# Mutating an antibody Fv against a restriction endonuclease

The target was a restriction endonuclease from the Terrabacteria group, possibly a single domain (residues written without a prefix): MKARHAPASNDFGADLILEGNERIVIQAKRYSSKEGIKAVQEIYSARGYYKAQTAWVITNNYFTSQAIKLAESTDIQLIDRNKLVDMILNSNNPK

The starting Fv (heavy chain H:, light chain L:, each numbered sequentially) was: VH: EVQLVQSGAEVKKPGASVKVSCKASGYTITNNYTYWVRQAPGQGLEWIGEIWAGFNSTNFNEKFKSRATLTVDTSTSTAYLELSSLRSEDTAVYYCARGNVWTYWGQGTLVTVSS VL: DIQMTQSPSSLSASVGDRVTITCKASQNIDDVVAWFQQKPGKAPKGLIYSTDVLRSGVPSRFSGSGSGTDFTLTISSLQPEDFATYYCQQYYRSPYTFGQGTKVEIK

Modelled complex:
Amino acid sequence: MKARHAPASNDFGADLILEGNERIVIQAKRYSSKEGIKAVQEIYSARGYYKAQTAWVITNNYFTSQAIKLAESTDIQLIDRNKLVDMILNSNNPK
Amino acid sequence: EVQLVQSGAEVKKPGASVKVSCKASGYTITNNYTYWVRQAPGQGLEWIGEIWAGFNSTNFNEKFKSRATLTVDTSTSTAYLELSSLRSEDTAVYYCARGNVWTYWGQGTLVTVSS
Amino acid sequence: DIQMTQSPSSLSASVGDRVTITCKASQNIDDVVAWFQQKPGKAPKGLIYSTDVLRSGVPSRFSGSGSGTDFTLTISSLQPEDFATYYCQQYYRSPYTFGQGTKVEIK
């Protein structure tokens, strides 16, 4: 799997594109407050534009209830601070 | 409509292994985590672990880490929990669940471990 | 690990009663609490997430409140179909944990 930054343009809503058997678009946010619905709307659009199979939003903070509601209906994975810590602590976590 | 349909009930002897399936429809199984929980008779719910095949991410409750294996077959949209070295206290209904807020649940699979 | 302690473990109530179930977390979990209803032989059914967000299709007599460590599920006017066991869950940080359950029985 190979990662690349999406273009610096703000019109397509993705920060990273992972290339492999599937294309994954990712938006990474670094805010002092909860991540709102806009990030989910942007990555939803980016999934279509980049013809990606998978879309997720990562934050070092938390998501608002409205962001969560939209992500649940659009099949977008949300990764908040605590989930991110879990992924880091358990990456390459064989049993 | 999102559905999770699990395999049928199993009866096992101590020391054996069991593999429970969870077939997903109405969504792409690689887009989110699949969670596994269990419920012993008359007891509460216990989280076993989670898998996100789209990112090769797994995480386990330490209690099960040495005995549990989580996999996903993307071609059949099916998640699997395998639990080895079974004991009588592993008798439970096993559930799969999905969603950022655990919205969707399978119907459960009863696994009975008896000598 | 985060412990979730429900009270009471069981209660008896009549149709029309106001029912309150509490759940206490052993440490701060912000608002990252869900409530589930379970009837015998069935999978848990989600009622509420994020402390107070009512799931689609769940009657408005169900509500949630709290923050930090103390959380409450309220049924404002108990109906016959509400006799079940209720669980709180923290999904704030792994290992994700559930309360021990509260059985609501007909009086």

All structures here were computed, and every effect on binding was predicted from them rather than measured.

## H:Y33F

In CDR-H1, H:Y33 lay against target K83 and hydrogen-bonded to Q77 through its backbone. Removing its hydroxyl was expected to leave affinity about unchanged. Phenylalanine kept both interactions and also touched Q77 and M87, so the hydroxyl seemed dispensable. The starting design stayed.

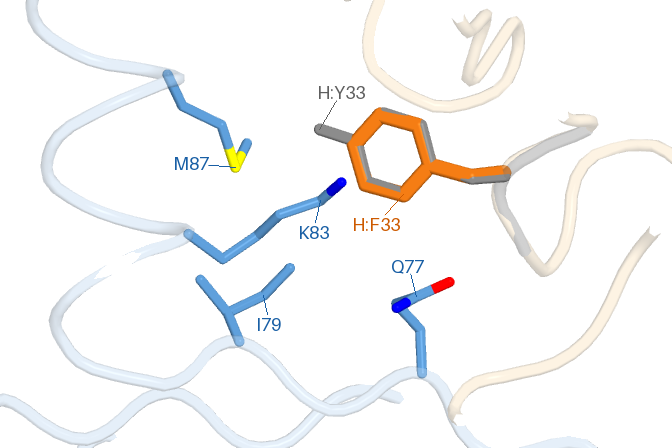
H:Y33F near Q77, K83 and M87, with the old side chain gray, the new one orange and target residues blue. Only one of the repeated predictions is pictured each time, with dashes for its possible hydrogen bonds; the text counts only contacts that most of the models share.

## H:N32Y and H:F55Y

H:N32 hydrogen-bonded to Q77, while H:F55 in CDR-H2 covered W56 and M87. The two tyrosines were expected neither to help nor to hurt, and were dropped. H:Y32 gained hydrogen bonds to D75, but H:Y55 left W56 and H:N100 lost bonds to E72 and Q77. Gains and losses may have cancelled.

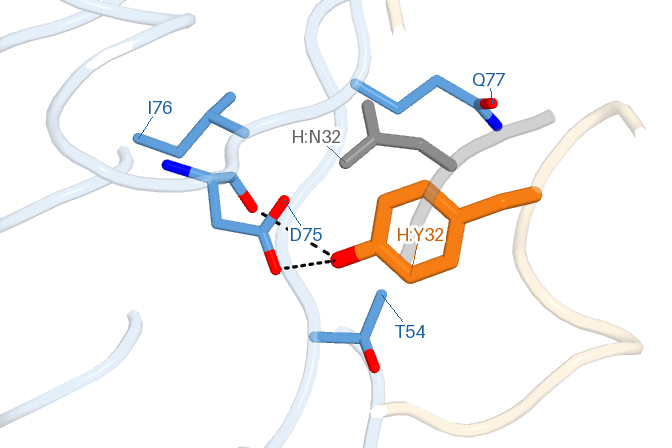
H:N32Y with target T54, D75 and Q77.

## H:N59L and H:N100R

H:N59 in CDR-H2 hydrogen-bonded to N90. H:N100 in CDR-H3 bonded to E72, Q77 and the backbone of I76 and L78. This mutant was expected to reduce affinity severely, and no reliable complex emerged. Leucine cannot hydrogen-bond through its side chain, and arginine may be too long for a site fitted to a small amide. Either could have been responsible.

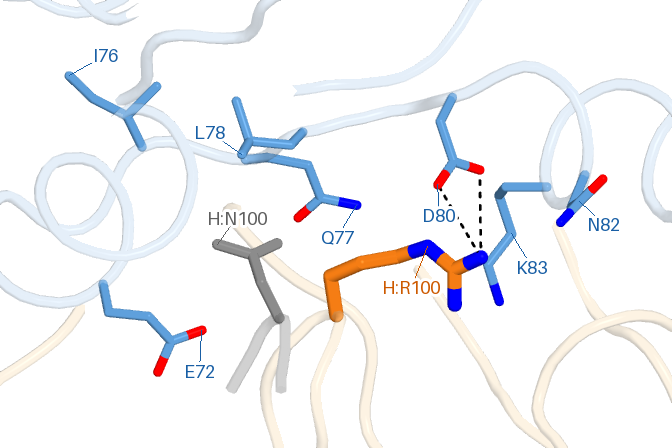
H:N100R with target E72, I76, Q77 and L78.

## H:N31G and H:N32H

H:N31 hydrogen-bonded to T54 and D75, and H:N32 to Q77. Replacing both was expected to enhance affinity, and this mutant became the best design so far. The H:G31 backbone bonded to W56, H:H32 rested against D75, and H:T28 reached T54. Glycine's flexibility may have let CDR-H1 settle against the target strand, though the two mutations' contributions were not separated.

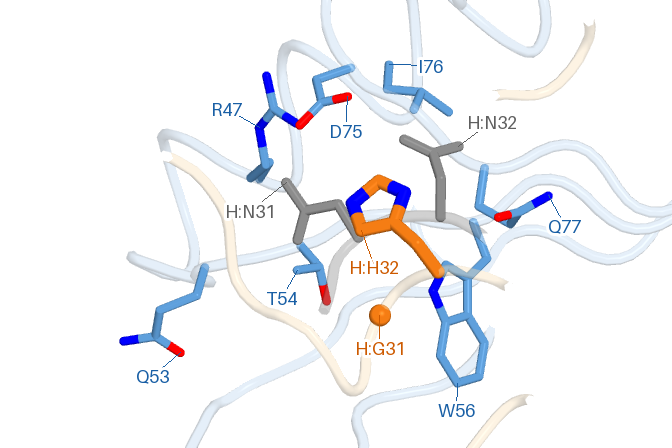
H:N31G and H:N32H with target T54, W56, D75 and Q77.

## H:G31A, H:R98E and H:N100S

H:G31 held its backbone bond to W56, H:R98 in CDR-H3 formed a salt bridge with D75, and H:N100 bonded to E72 and the I76–L78 stretch. Together the mutations were expected to hurt badly, leaving no trustworthy binding mode. Glutamate would face an acid, and serine may be too short to replace the amide's bonds, but the blame could not be apportioned.

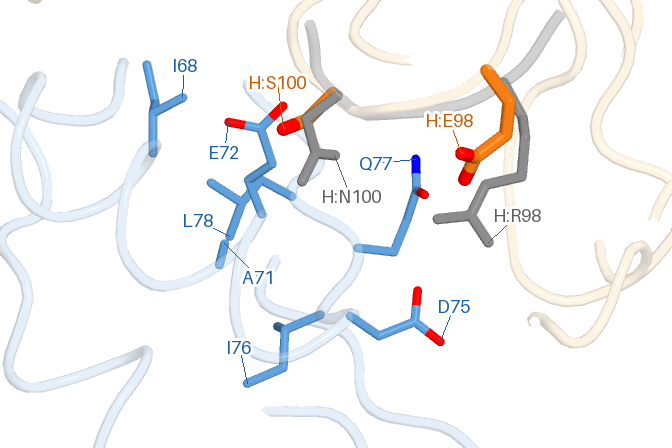
H:N100S and H:R98E with target E72, D75, Q77 and L78.

## H:N59Q and H:G99Y

H:N59 now hydrogen-bonded to both D86 and N90, while H:G99 in CDR-H3 only grazed E72. A large drop in affinity was expected, and the Fv could not be placed with confidence. Tyrosine may have crowded the loop next to H:N100, or the longer glutamine may have overshot its partners.

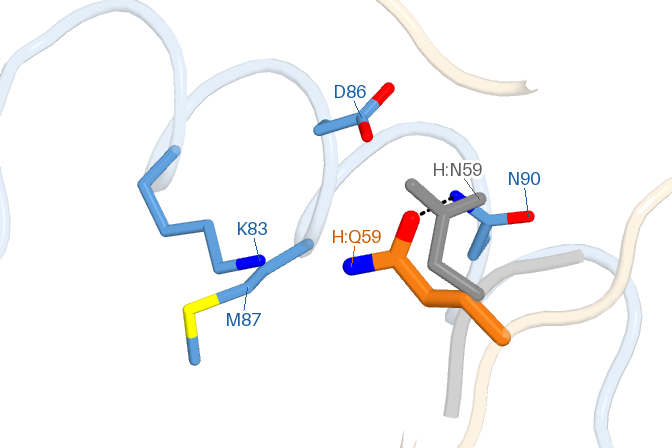
H:N59Q with target D86 and N90.

## H:H32N, L:Y92V and L:S94K

H:H32 leaned on D75. In CDR-L3, the L:Y92 backbone bonded to N82, and L:S94 to D86. The combination was expected to reduce affinity sharply. L:K94 did form a salt bridge with D86, but L:V92 hardly reached N82, H:N32 shifted to Q77, and the bonds from H:Y33 to Q77 and H:N59 to D86 vanished. The new charge pair apparently could not repay those losses.

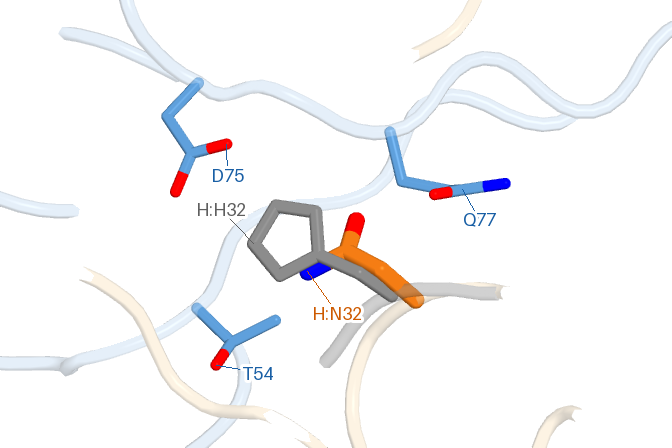
H:H32N with target T54, D75 and Q77.

## H:S57E, H:N59D and L:Y49L

H:S57 in CDR-H2 brushed M87, H:N59 bonded to D86 and N90, and framework residue L:Y49 lay against I68. These changes were expected to hurt greatly, and gave no credible complex. Added acids near D86 may have been repelled, although the lost aromatic ring on I68 could also have mattered.

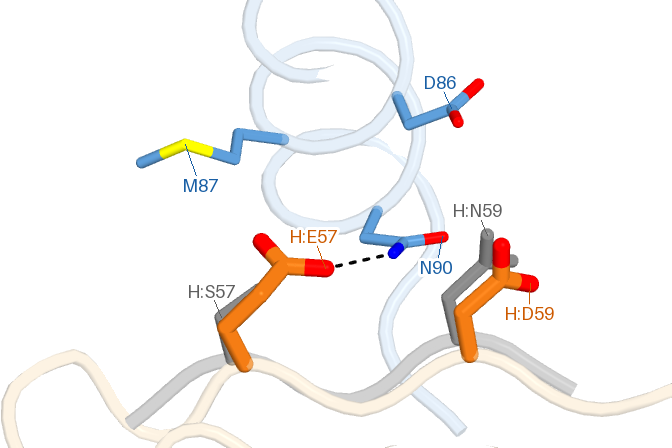
H:N59D and H:S57E with target D86, M87 and N90.

## H:G54M

H:G54 in CDR-H2 made only glancing contact with M1 and W56. Methionine was expected to make little difference and was not kept. It nestled against M1, I24 and W56, so there was room, but the contacts did not explain why filling it brought no gain.

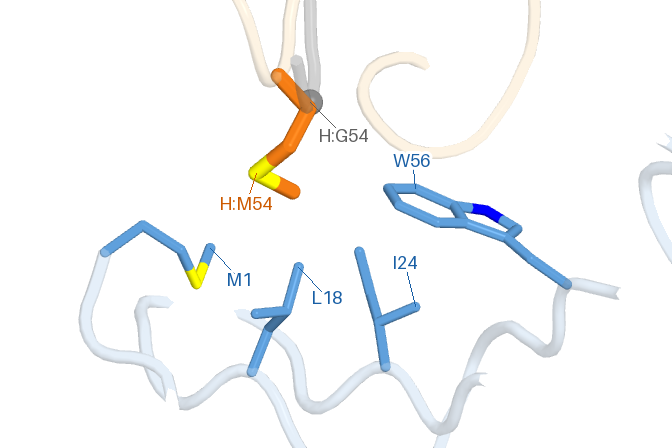
H:G54M with target M1, I24 and W56.

## H:W52L

H:W52 in CDR-H2 spanned the hydrophobic patch of W56, I79 and M87. Leucine was expected to help, making this the best design so far. It touched only W56, while H:T28 reached Q53 and L:D30 formed a salt bridge with K34. Perhaps the smaller side chain let the whole Fv seat more comfortably.

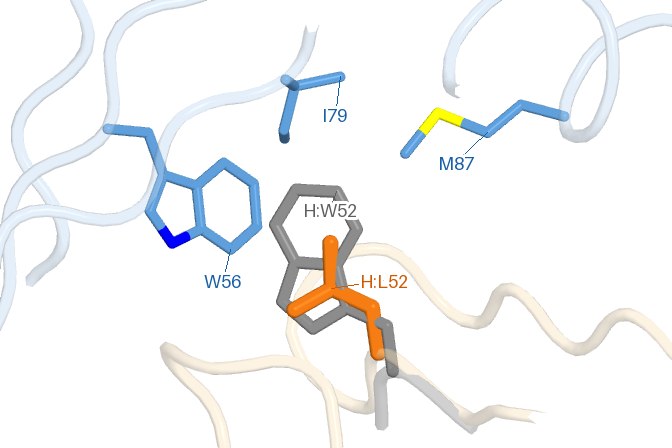
H:W52L with target W56, I79 and M87.

## H:Y33F, L:V53T and L:Y92W

H:Y33 contacted Q77 and K83, L:V53 in CDR-L2 touched K69, and L:Y92 lay against Y62 while its backbone bonded to N82. No appreciable change in affinity was expected, and none of these was adopted here. H:F33 added M87, and the light-chain replacements kept their partners, as might suit such conservative swaps.

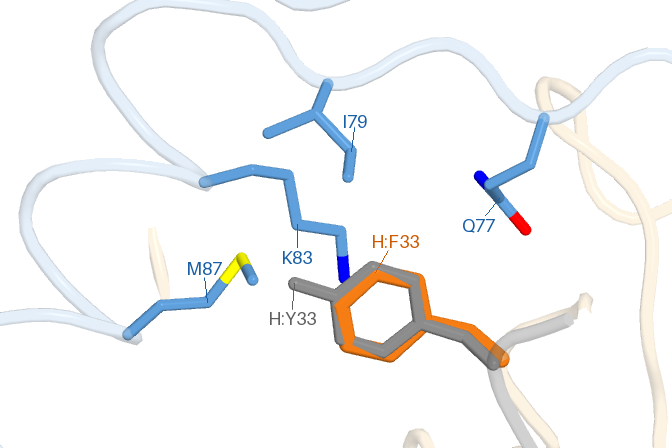
H:Y33F with target Q77, K83 and M87.

## L:V53T and L:Y92W

The same light-chain positions, facing K69, Y62 and N82, were next mutated with H:Y33 left alone. Expected affinity again held level, and the pair was set aside. The contacts persisted, probably because threonine matches valine's shape and tryptophan still offers Y62 a ring.

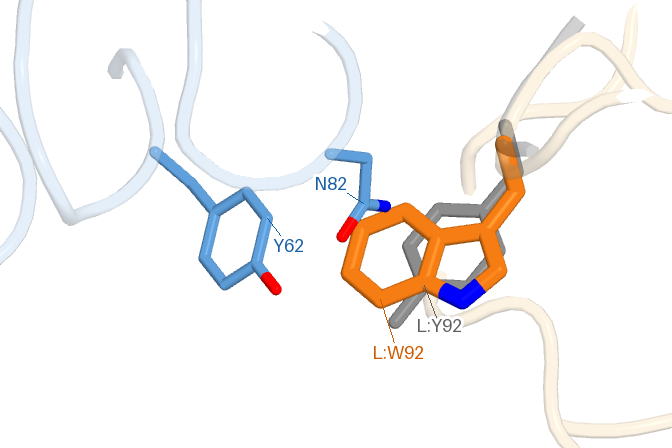
L:Y92W with target Y62 and N82.

## H:Y33R and H:E50L

H:Y33 lay against Q77 and K83, and H:E50 in CDR-H2 formed a salt bridge with K83 despite sitting near the acidic D86. This pair was expected to hurt considerably. H:R33 gained a bond to the L78 backbone, but H:L50 had no stable partner, H:Y35 lost K83, and H:N59 lost D86. Removing an acid and adding a base probably made the pocket inhospitable to the target lysine.

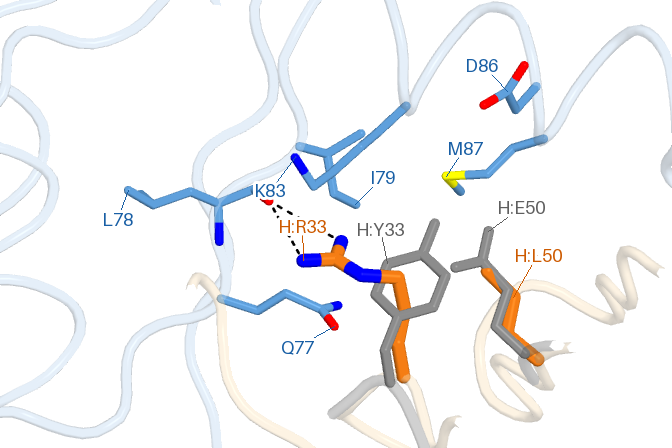
H:Y33R and H:E50L with target Q77, L78, K83 and D86.

## H:T28V and L:Y92W

H:T28 in CDR-H1 touched E22, Q53 and T54, and L:Y92 met Y62 and N82. The expected effect on affinity was negligible, so neither mutation was retained. Both replacements kept the same partners, suggesting that the threonine offered shape more than a hydroxyl.

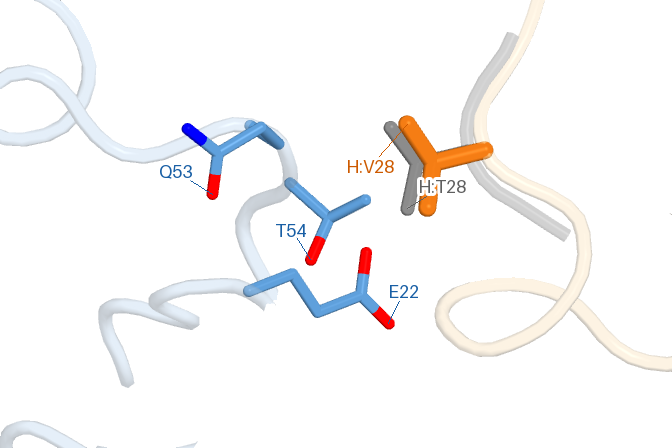
H:T28V with target E22, Q53 and T54.

## H:Y33F, H:G54A and H:F55L

H:Y33 contacted Q77 and K83, H:G54 skimmed M1, L18, I24 and W56, and H:F55 covered W56 and M87. The trio was expected to enhance affinity and became the best design so far. H:A54 and H:L55 joined H:L52 around W56, H:F33 reached M87, and the H:G31 backbone bonded to E22, although the L:D30 bridge to K34 disappeared. Since H:Y33F had been neutral alone, the compact CDR-H2 residues may have contributed, but no mutant isolated them.

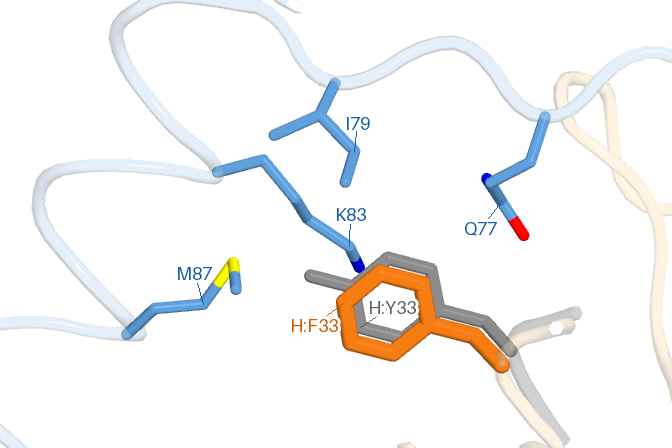
H:Y33F with target Q77, K83 and M87.

## H:Y35F and H:R98D

H:Y35 in CDR-H1 hydrogen-bonded to K83, and H:R98 paired with D75. Mutating both was expected to reduce affinity, and they were discarded. H:F35 scarcely touched K83, and H:D98 made no lasting target contact. Losing the hydroxyl, reversing the charge opposite D75, or both probably outweighed the new contacts from H:N100.

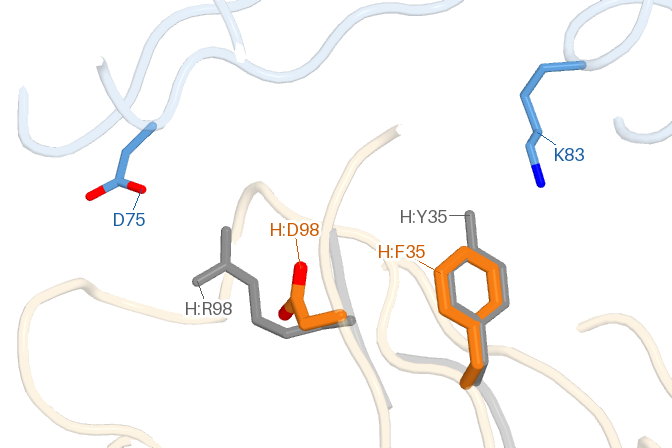
H:Y35F and H:R98D with target D75 and K83.

## The resulting design

The best design overall carried H:N31G, H:N32H, H:Y33F, H:W52L, H:G54A and H:F55L, with the light chain unchanged. Its interface was confidently modelled, and it was expected to bind far better than the start.

Its sequence was: VH: EVQLVQSGAEVKKPGASVKVSCKASGYTITGHFTYWVRQAPGQGLEWIGEILAALNSTNFNEKFKSRATLTVDTSTSTAYLELSSLRSEDTAVYYCARGNVWTYWGQGTLVTVSS VL: DIQMTQSPSSLSASVGDRVTITCKASQNIDDVVAWFQQKPGKAPKGLIYSTDVLRSGVPSRFSGSGSGTDFTLTISSLQPEDFATYYCQQYYRSPYTFGQGTKVEIK

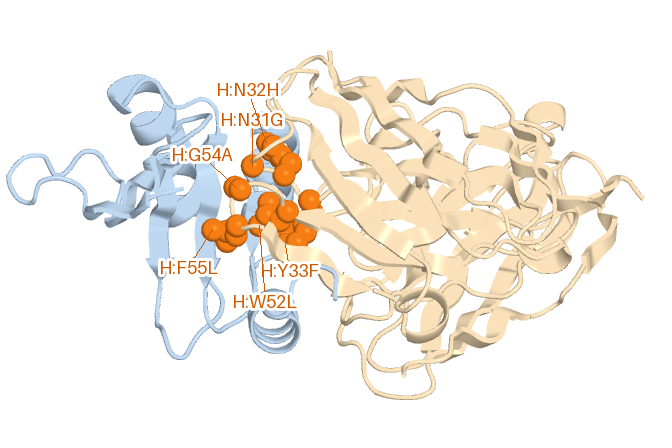
The whole final complex, with the target pale blue, the binder pale orange and side chains that differ from the start as orange spheres.

## What the predictions favored

Around target W56, the predictions favored compact aliphatic side chains at H:52, H:54 and H:55, with only H:W52L showing a benefit alone. Beside them, they favored glycine and histidine at H:31 and H:32, and an aromatic ring at H:33 between Q77, K83 and M87.

The polar core was best left intact: H:N100 bonding to I76–L78, H:R98 opposite D75, H:N59 beside D86 and N90, and H:E50, H:Y35 and L:Y96 around K83. Every mutant altering H:N100, H:R98, H:N59, H:E50 or H:Y35 was expected to hurt, though each carried other changes too. H:28, L:53 and L:92 tolerated conservative swaps without gain.

The predictions argued against acids facing D75 or D86, a base replacing the ring beside K83, and extra bulk at H:99 or H:100. They favored a close fit around W56 with the existing hydrogen bonds and charge pairs of the core preserved.